# Side-chain replacements in a minibinder for the acetolactate synthase 2 small subunit

The starting design is a 68-residue minibinder with three helices and a short strand, set against the small subunit of acetolactate synthase 2. All structures and binding changes described here come from computation, with nothing measured in the lab.

Target sequence: MKTKQYNFMIKAYYRLGVLERMLRVIRHRGGYIHQMQMAESGAETLELSLTLSTERPPELLQAQLNKLVDVITTEIAPK

Starting binder sequence: SLSRKELQKKIVKVLIRMIRRAHRKGETSLTVTRSEIMRRVAADIAGIDLDGADAADAAADADDDDDD

Modelled complex:
């Protein structure tokens, strides 16, 4: 049985605490991070791209990330 | 012989350290590949400090227990 990988693309306001909180949510919800790209996108926002695998429906993780106060959007694509 | 949960925890620890370091340097982007993550996780397990004496690493190490 194979764990599927996903590309999560998250846009958020640029606050250091938001990055830590996102990473903790991913860990708590069973996400296994394979790689990360982070870039400031102007207007004090950042874009975070993660390649992660999970045994749970990725939509549950998406919902939890979207609850974070500084998170604007979370998009998922299959890898 | 780390469990999957312990490995996930060390990966998050490494990523937070790299983000904090990039932020202190004023860097506007950071790319972390799979091999870089695993290299830094292996160094953390072996007790090797790749980035020198950096006080911000102590704060990342304090992020340990899951909250209810």
């Amino acid at each position: 049985m194979k764990t599927k990988q996903y590309n999560f693309m998250i846009k958020a306001y640029y606050r250091l605490g938001v990055l830590e909180r996102m990473l903790r949510v991913i860990r708590h919800r069973g996400g296994y991070i394979h790689q990360m790209q982070m870039a400031e996108s102007g207007a004090e926002t950042l874009e975070l791209s993660l390649t992660l695998s999970t045994e749970r429906p990725p939509e549950l993780l998406q919902a939890q990330l979207n609850k974070l106060v500084d998170v604007i959007t979370t998009e998922i694509a299959p890898k | 012989s780390l469990s999957r949960k312990e490995l996930q925890k060390k990966i998050v620890k490494v990523l937070i350290r790299m983000i904090r370091r990039a932020h202190r340097k004023g860097e506007t982007s950071l790319t972390v590949t799979r091999s870089e993550i695993m290299r830094r996780v292996a160094a953390d397990i072996a007790g090797i400090d790749l980035d020198g004496a950096d006080a911000a690493d102590a704060a990342a190490d304090a992020d340990d227990d899951d909250d209810d």

The binder's first helix lies across the target. Its Arg4, Leu7, Gln8 and Ile11 gather around target Tyr32, while Val12, Leu15 and Ile19 meet a hydrophobic patch formed by target Leu19, Leu23, Ile33 and Met36. Binder Thr28, Leu30, Val32 and Arg34 make backbone hydrogen bonds along a target strand, at Glu40, Met38, Met36 and His34 respectively.

Each step changes the best design so far and is compared with it. Residues belong to the binder unless identified as the target's.

## Step 1: asparagine in place of Ile16 and Arg20, threonine in place of Leu30

This variant ranks far worse and is dropped. In the starting design, Ile16 rests against target Glu20, Arg20 forms a salt bridge with that glutamate, and Leu30 packs on target Met36. The replacements remove both a charge and hydrophobic surface, which may weaken the helix and strand contacts together, but no reliable pose emerges to confirm this.

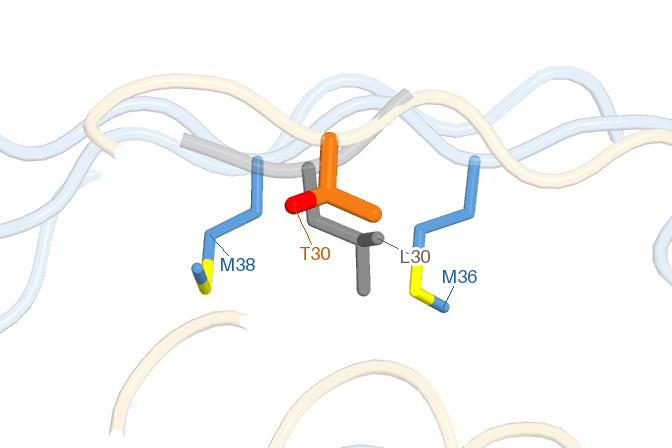
Threonine in place of Leu30 near target Met36 and Met38, with the old side chain gray, the new one orange and target residues blue. Dashes in these pictures mark polar contacts in a single prediction; the text follows the consensus of the predictions, so the two can differ.

## Step 2: methionine in place of Ser29 and Arg34, leucine in place of Val32, asparagine in place of Asp66

These replacements are predicted to impair binding severely and are not kept. Ser29 originally touches target Ala39, Val32 and Arg34 pair with the target's backbone, and Asp66 only grazes the target. Larger side chains on the strand might disturb the pairing, though the complex is too uncertain to show it.

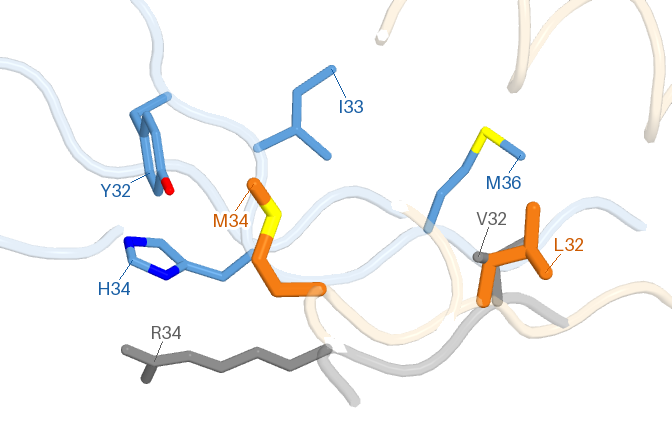
Methionine in place of Arg34 and leucine in place of Val32, with target Tyr32, Ile33, His34 and Met36.

## Step 3: glycine in place of Arg34

The ranking is about the same, so arginine stays. Glycine, in the second helix, retains the hydrogen bond to target His34. That bond joins two backbones, which probably explains why the side chain can go at little cost.

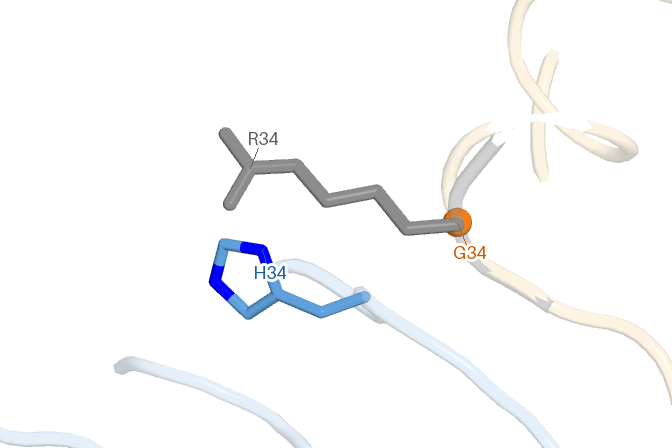
Glycine in place of Arg34, beside target His34.

## Step 4: valine in place of Ile45

Predicted binding is essentially unchanged, and the starting design remains the best so far. Neither side chain makes a lasting target contact from this spot in the second helix.

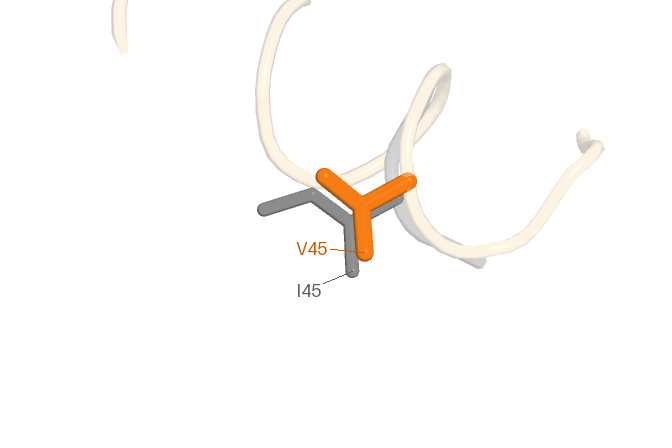
Valine in place of Ile45, with no target residue close enough to draw.

## Step 5: tryptophan in place of Leu15, tyrosine in place of Thr28, phenylalanine in place of Ser29, methionine in place of Val32

The result is far inferior by the score and is discarded. Leu15 normally nestles among target Leu23, Ile33 and Met36, while the other three residues line the target strand. Every replacement adds bulk, so crowding is plausible, but there is no dependable pose in which to locate a clash.

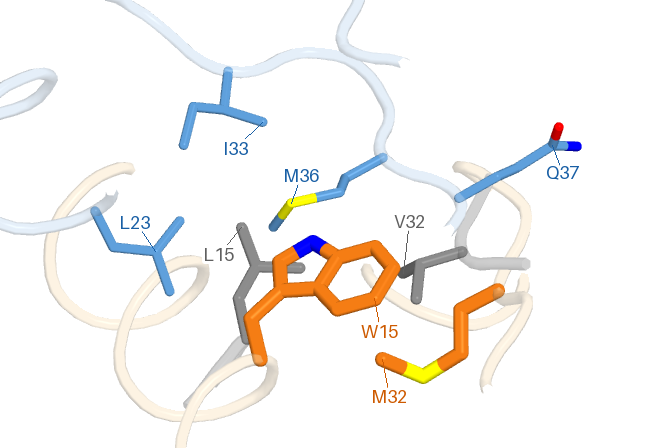
Tryptophan in place of Leu15 and methionine in place of Val32, with target Leu23, Ile33, Met36 and Gln37.

## Step 6: tyrosine in place of Arg4, methionine in place of Leu15, glutamine in place of Val32, glutamate in place of Asp63

This design is expected to be a much weaker binder and is set aside. Beforehand, Arg4 leans on target Tyr32 and Asp63 forms a salt bridge with target Arg24; afterward, the binder cannot be placed with confidence. Leu15 and Val32 are again involved, hinting that their shapes matter, although neither is changed alone.

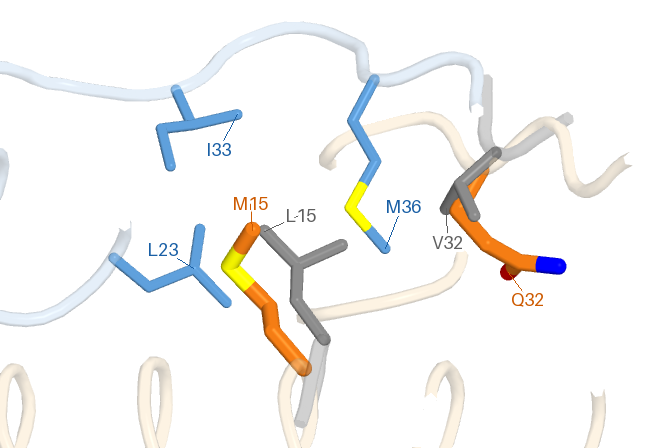
Methionine in place of Leu15 and glutamine in place of Val32, with target Leu23, Ile33 and Met36.

## Step 7: glutamine in place of Leu7, lysine in place of Ile16, leucine in place of Ala53, alanine in place of Asp66

Together these are predicted to improve binding, and all four are carried forward. Gln7 packs on target Tyr32 as leucine did, and its amide adds a hydrogen bond. Lys16 keeps the contact with target Glu20, where a positive charge should be welcome, though no salt bridge appears. Leu53 and Ala66, in the third helix, have no steady target partner, while Asp68 gains a salt bridge to target Arg27. The credit cannot be assigned to any one replacement.

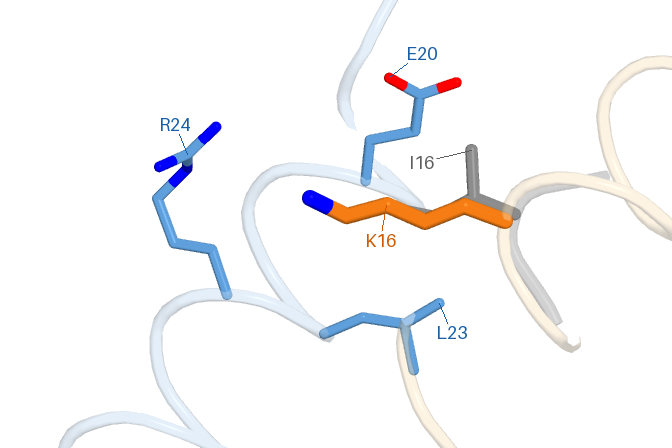
Lysine in place of Ile16, with target Glu20, Leu23 and Arg24.

## Step 8: methionine in place of Ala22

This variant ranks better and becomes the best design so far. Alanine makes no steady contact from this part of the first helix, whereas methionine reaches target Met38, probably extending the hydrophobic interface. His23 also gains a hydrogen bond to target Tyr14, and Asp67 engages target Arg27. The gain comes despite the loss of Arg20's salt bridge to target Glu20.

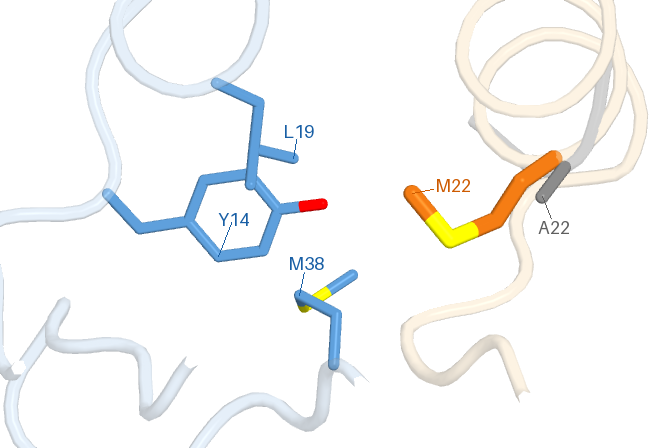
Methionine in place of Ala22, with target Tyr14, Leu19 and Met38.

## Step 9: alanine in place of Asp63

The score hardly moves, and the replacement is not adopted. Asp63 has already lost its original salt bridge, and alanine makes no steady contact either, so there is apparently little to give up.

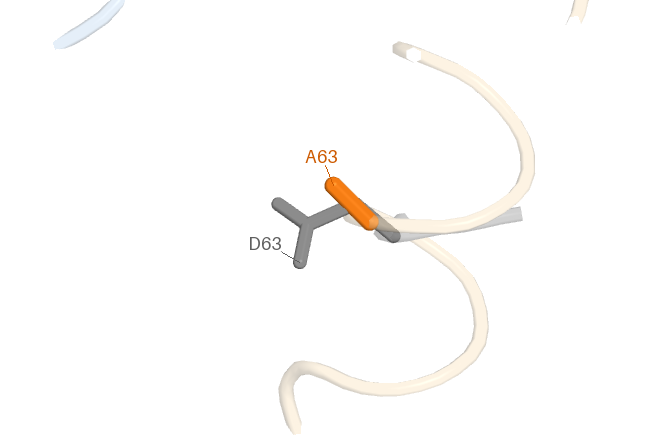
Alanine in place of Asp63, with no target residue in drawing range.

## Step 10: valine in place of Ile45

In this newer background, valine again ranks level with isoleucine and is left out. Position 45 still does not engage the target, although Leu30 regains its packing on target Met36.

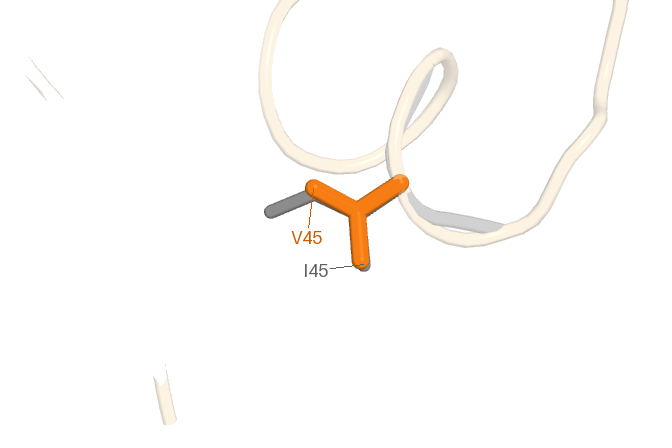
Valine in place of Ile45, with no target residue near enough to show.

## Step 11: valine in place of Ile45, leucine in place of Ala56, alanine in place of Asp63

The combination is superior by the score, and all three replacements are kept. None of these positions holds a steady target contact before or after. Elsewhere, Leu30 packs on target Met36, Asp67 trades its bonds with target Arg27 for a backbone hydrogen bond to target Arg24, and Asp68 adds a hydrogen bond to target His28.

Val45 and Ala63 were each neutral alone, which points to Leu56 or to a joint effect. The third helix may settle differently, but direct contacts do not explain the gain.

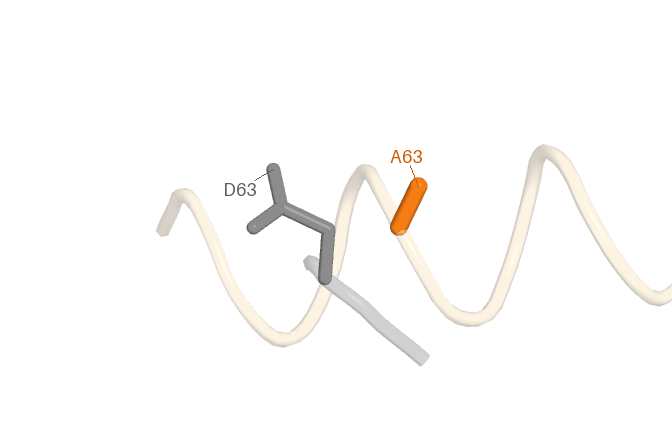
Alanine in place of Asp63, with no target residue close enough to appear.

## Step 12: tryptophan in place of Gln7

No clear change in binding is predicted, so glutamine stays. Tryptophan packs on target Tyr32 without glutamine's hydrogen bond, and Asp68 loses a hydrogen bond to target His28. The broad ring may compensate, suggesting that position 7 has more than one way to meet the tyrosine.

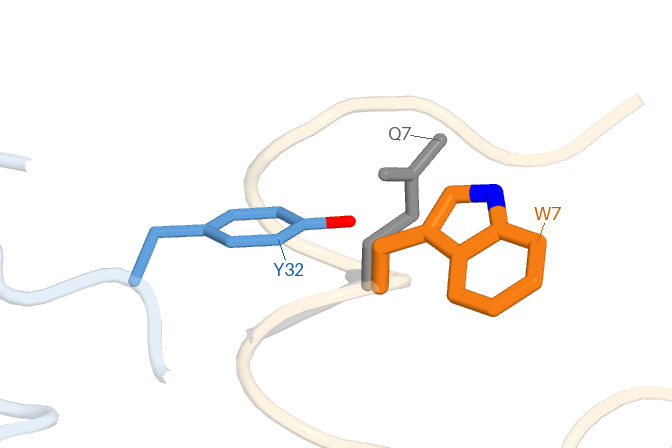
Tryptophan in place of Gln7, beside target Tyr32.

## Step 13: isoleucine in place of Gln8, glutamate in place of Lys9, valine in place of Ile37, lysine in place of Asp68

This set ranks far worse and is rejected. The binder shifts: Ile8, unable to make glutamine's hydrogen bond to the backbone of target Gly30, lies against the target helix, and Arg4 leaves target Tyr32. Lys9 had packed on target Arg27, but Glu9 sits near the like charge of target Glu20. Lys68 loses aspartate's bonds to target Arg27 and His28, and Val37 loses a marginal contact. Lost polar anchors and reversed charges could both contribute.

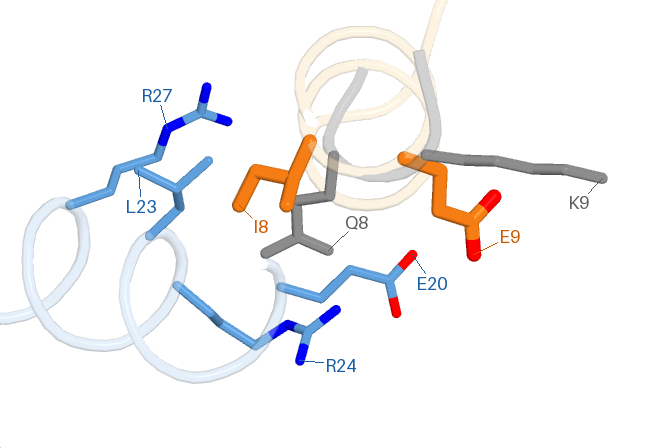
Isoleucine in place of Gln8 and glutamate in place of Lys9, with the old binder laid onto the new pose near target Glu20, Leu23, Arg24 and Arg27.

## Step 14: valine in place of His23

Valine is expected to give a weaker binder, so histidine is retained. His23, in the first helix, hydrogen-bonds to target Tyr14, while the shorter, nonpolar valine scarcely reaches it. Since nothing else is replaced, that lost interaction is the likely cause.

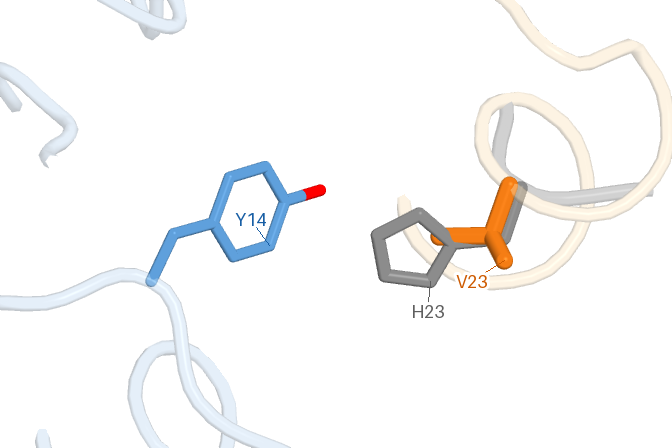
Valine in place of His23, near target Tyr14.

## Step 15: phenylalanine in place of Val12, valine in place of His23, isoleucine in place of Thr31

A large drop in binding is predicted, and none of these is kept. Val12 now packs only on target Arg27, whereas Phe12 also reaches target Leu23, Ile26 and Ile33. Ile31 sits more firmly on target Gln37 than threonine does. Yet the hydrogen bonds to target Tyr14 and Gly30 disappear, as does packing by Lys16 and Leu30. Val23 probably accounts for part of the drop, and the added bulk may displace neighbors. More contact at one position need not mean a better interface.

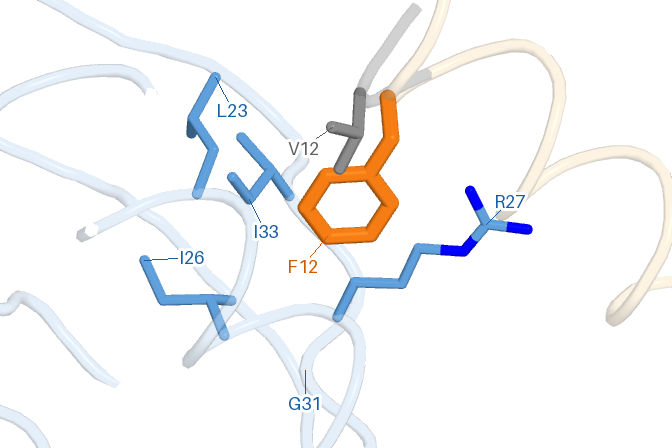
Phenylalanine in place of Val12, with target Leu23, Ile26, Arg27, Gly31 and Ile33.

## Step 16: leucine in place of Lys9, glutamine in place of Met22, phenylalanine in place of Leu30 and Ile37

This variant is much inferior by the score and is not taken forward. Previously, Lys9, Met22 and Leu30 pack on target Arg27, Met38 and Met36 respectively, and Ile37 brushes the target strand. A polar amide and bulky rings may suit that surface poorly, but the prediction gives no trustworthy pose to check.

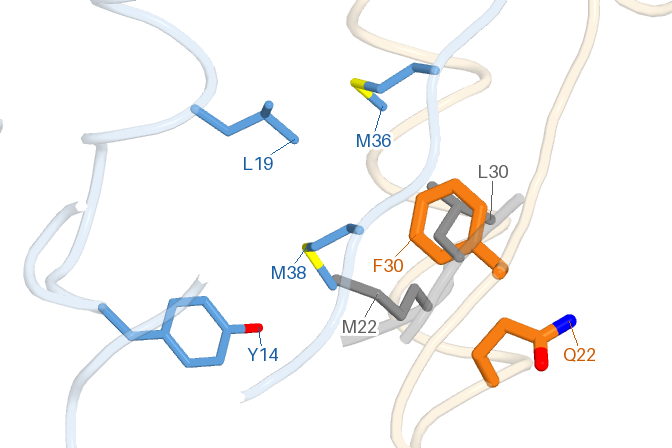
Phenylalanine in place of Leu30 and glutamine in place of Met22, with target Tyr14, Leu19, Met36 and Met38.

## The resulting design

The best design overall comes from step 11. It ranks far better than the start, has a confidently predicted interface, and carries Gln7, Lys16, Met22, Val45, Leu53, Leu56, Ala63 and Ala66.

Final binder sequence: SLSRKEQQKKIVKVLKRMIRRMHRKGETSLTVTRSEIMRRVAADVAGIDLDGLDALDAAADAADDADD

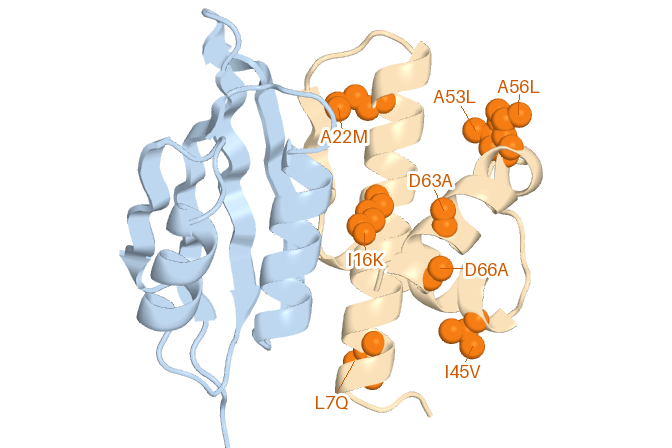
The whole final complex, with the target pale blue, the binder pale orange and side chains that differ from the start as orange spheres.

## What this target wants from a binder

The predictions favor moderately sized hydrophobic side chains at binder positions 12, 15, 19 and 30, over the patch around target Leu23 and Met36, with methionine at 22 reaching target Met38. Alongside, positions 28, 30, 32 and 34 pair with the target strand through their backbones, and the side chain at 34 appears dispensable.

Around this core, the predictions favor His23 bonding to target Tyr14, Gln8 bonding to target Gly30, and glutamine or tryptophan at 7 against target Tyr32. Lys16 near target Glu20 and Asp68 near target Arg27 supply complementary charges.

The changes to avoid appear to be removing those polar anchors, reversing the charges at 9 and 68, and crowding positions 12, 15 or the strand. Apart from His23, these cautions rest on grouped replacements, so they are less certain for any single position.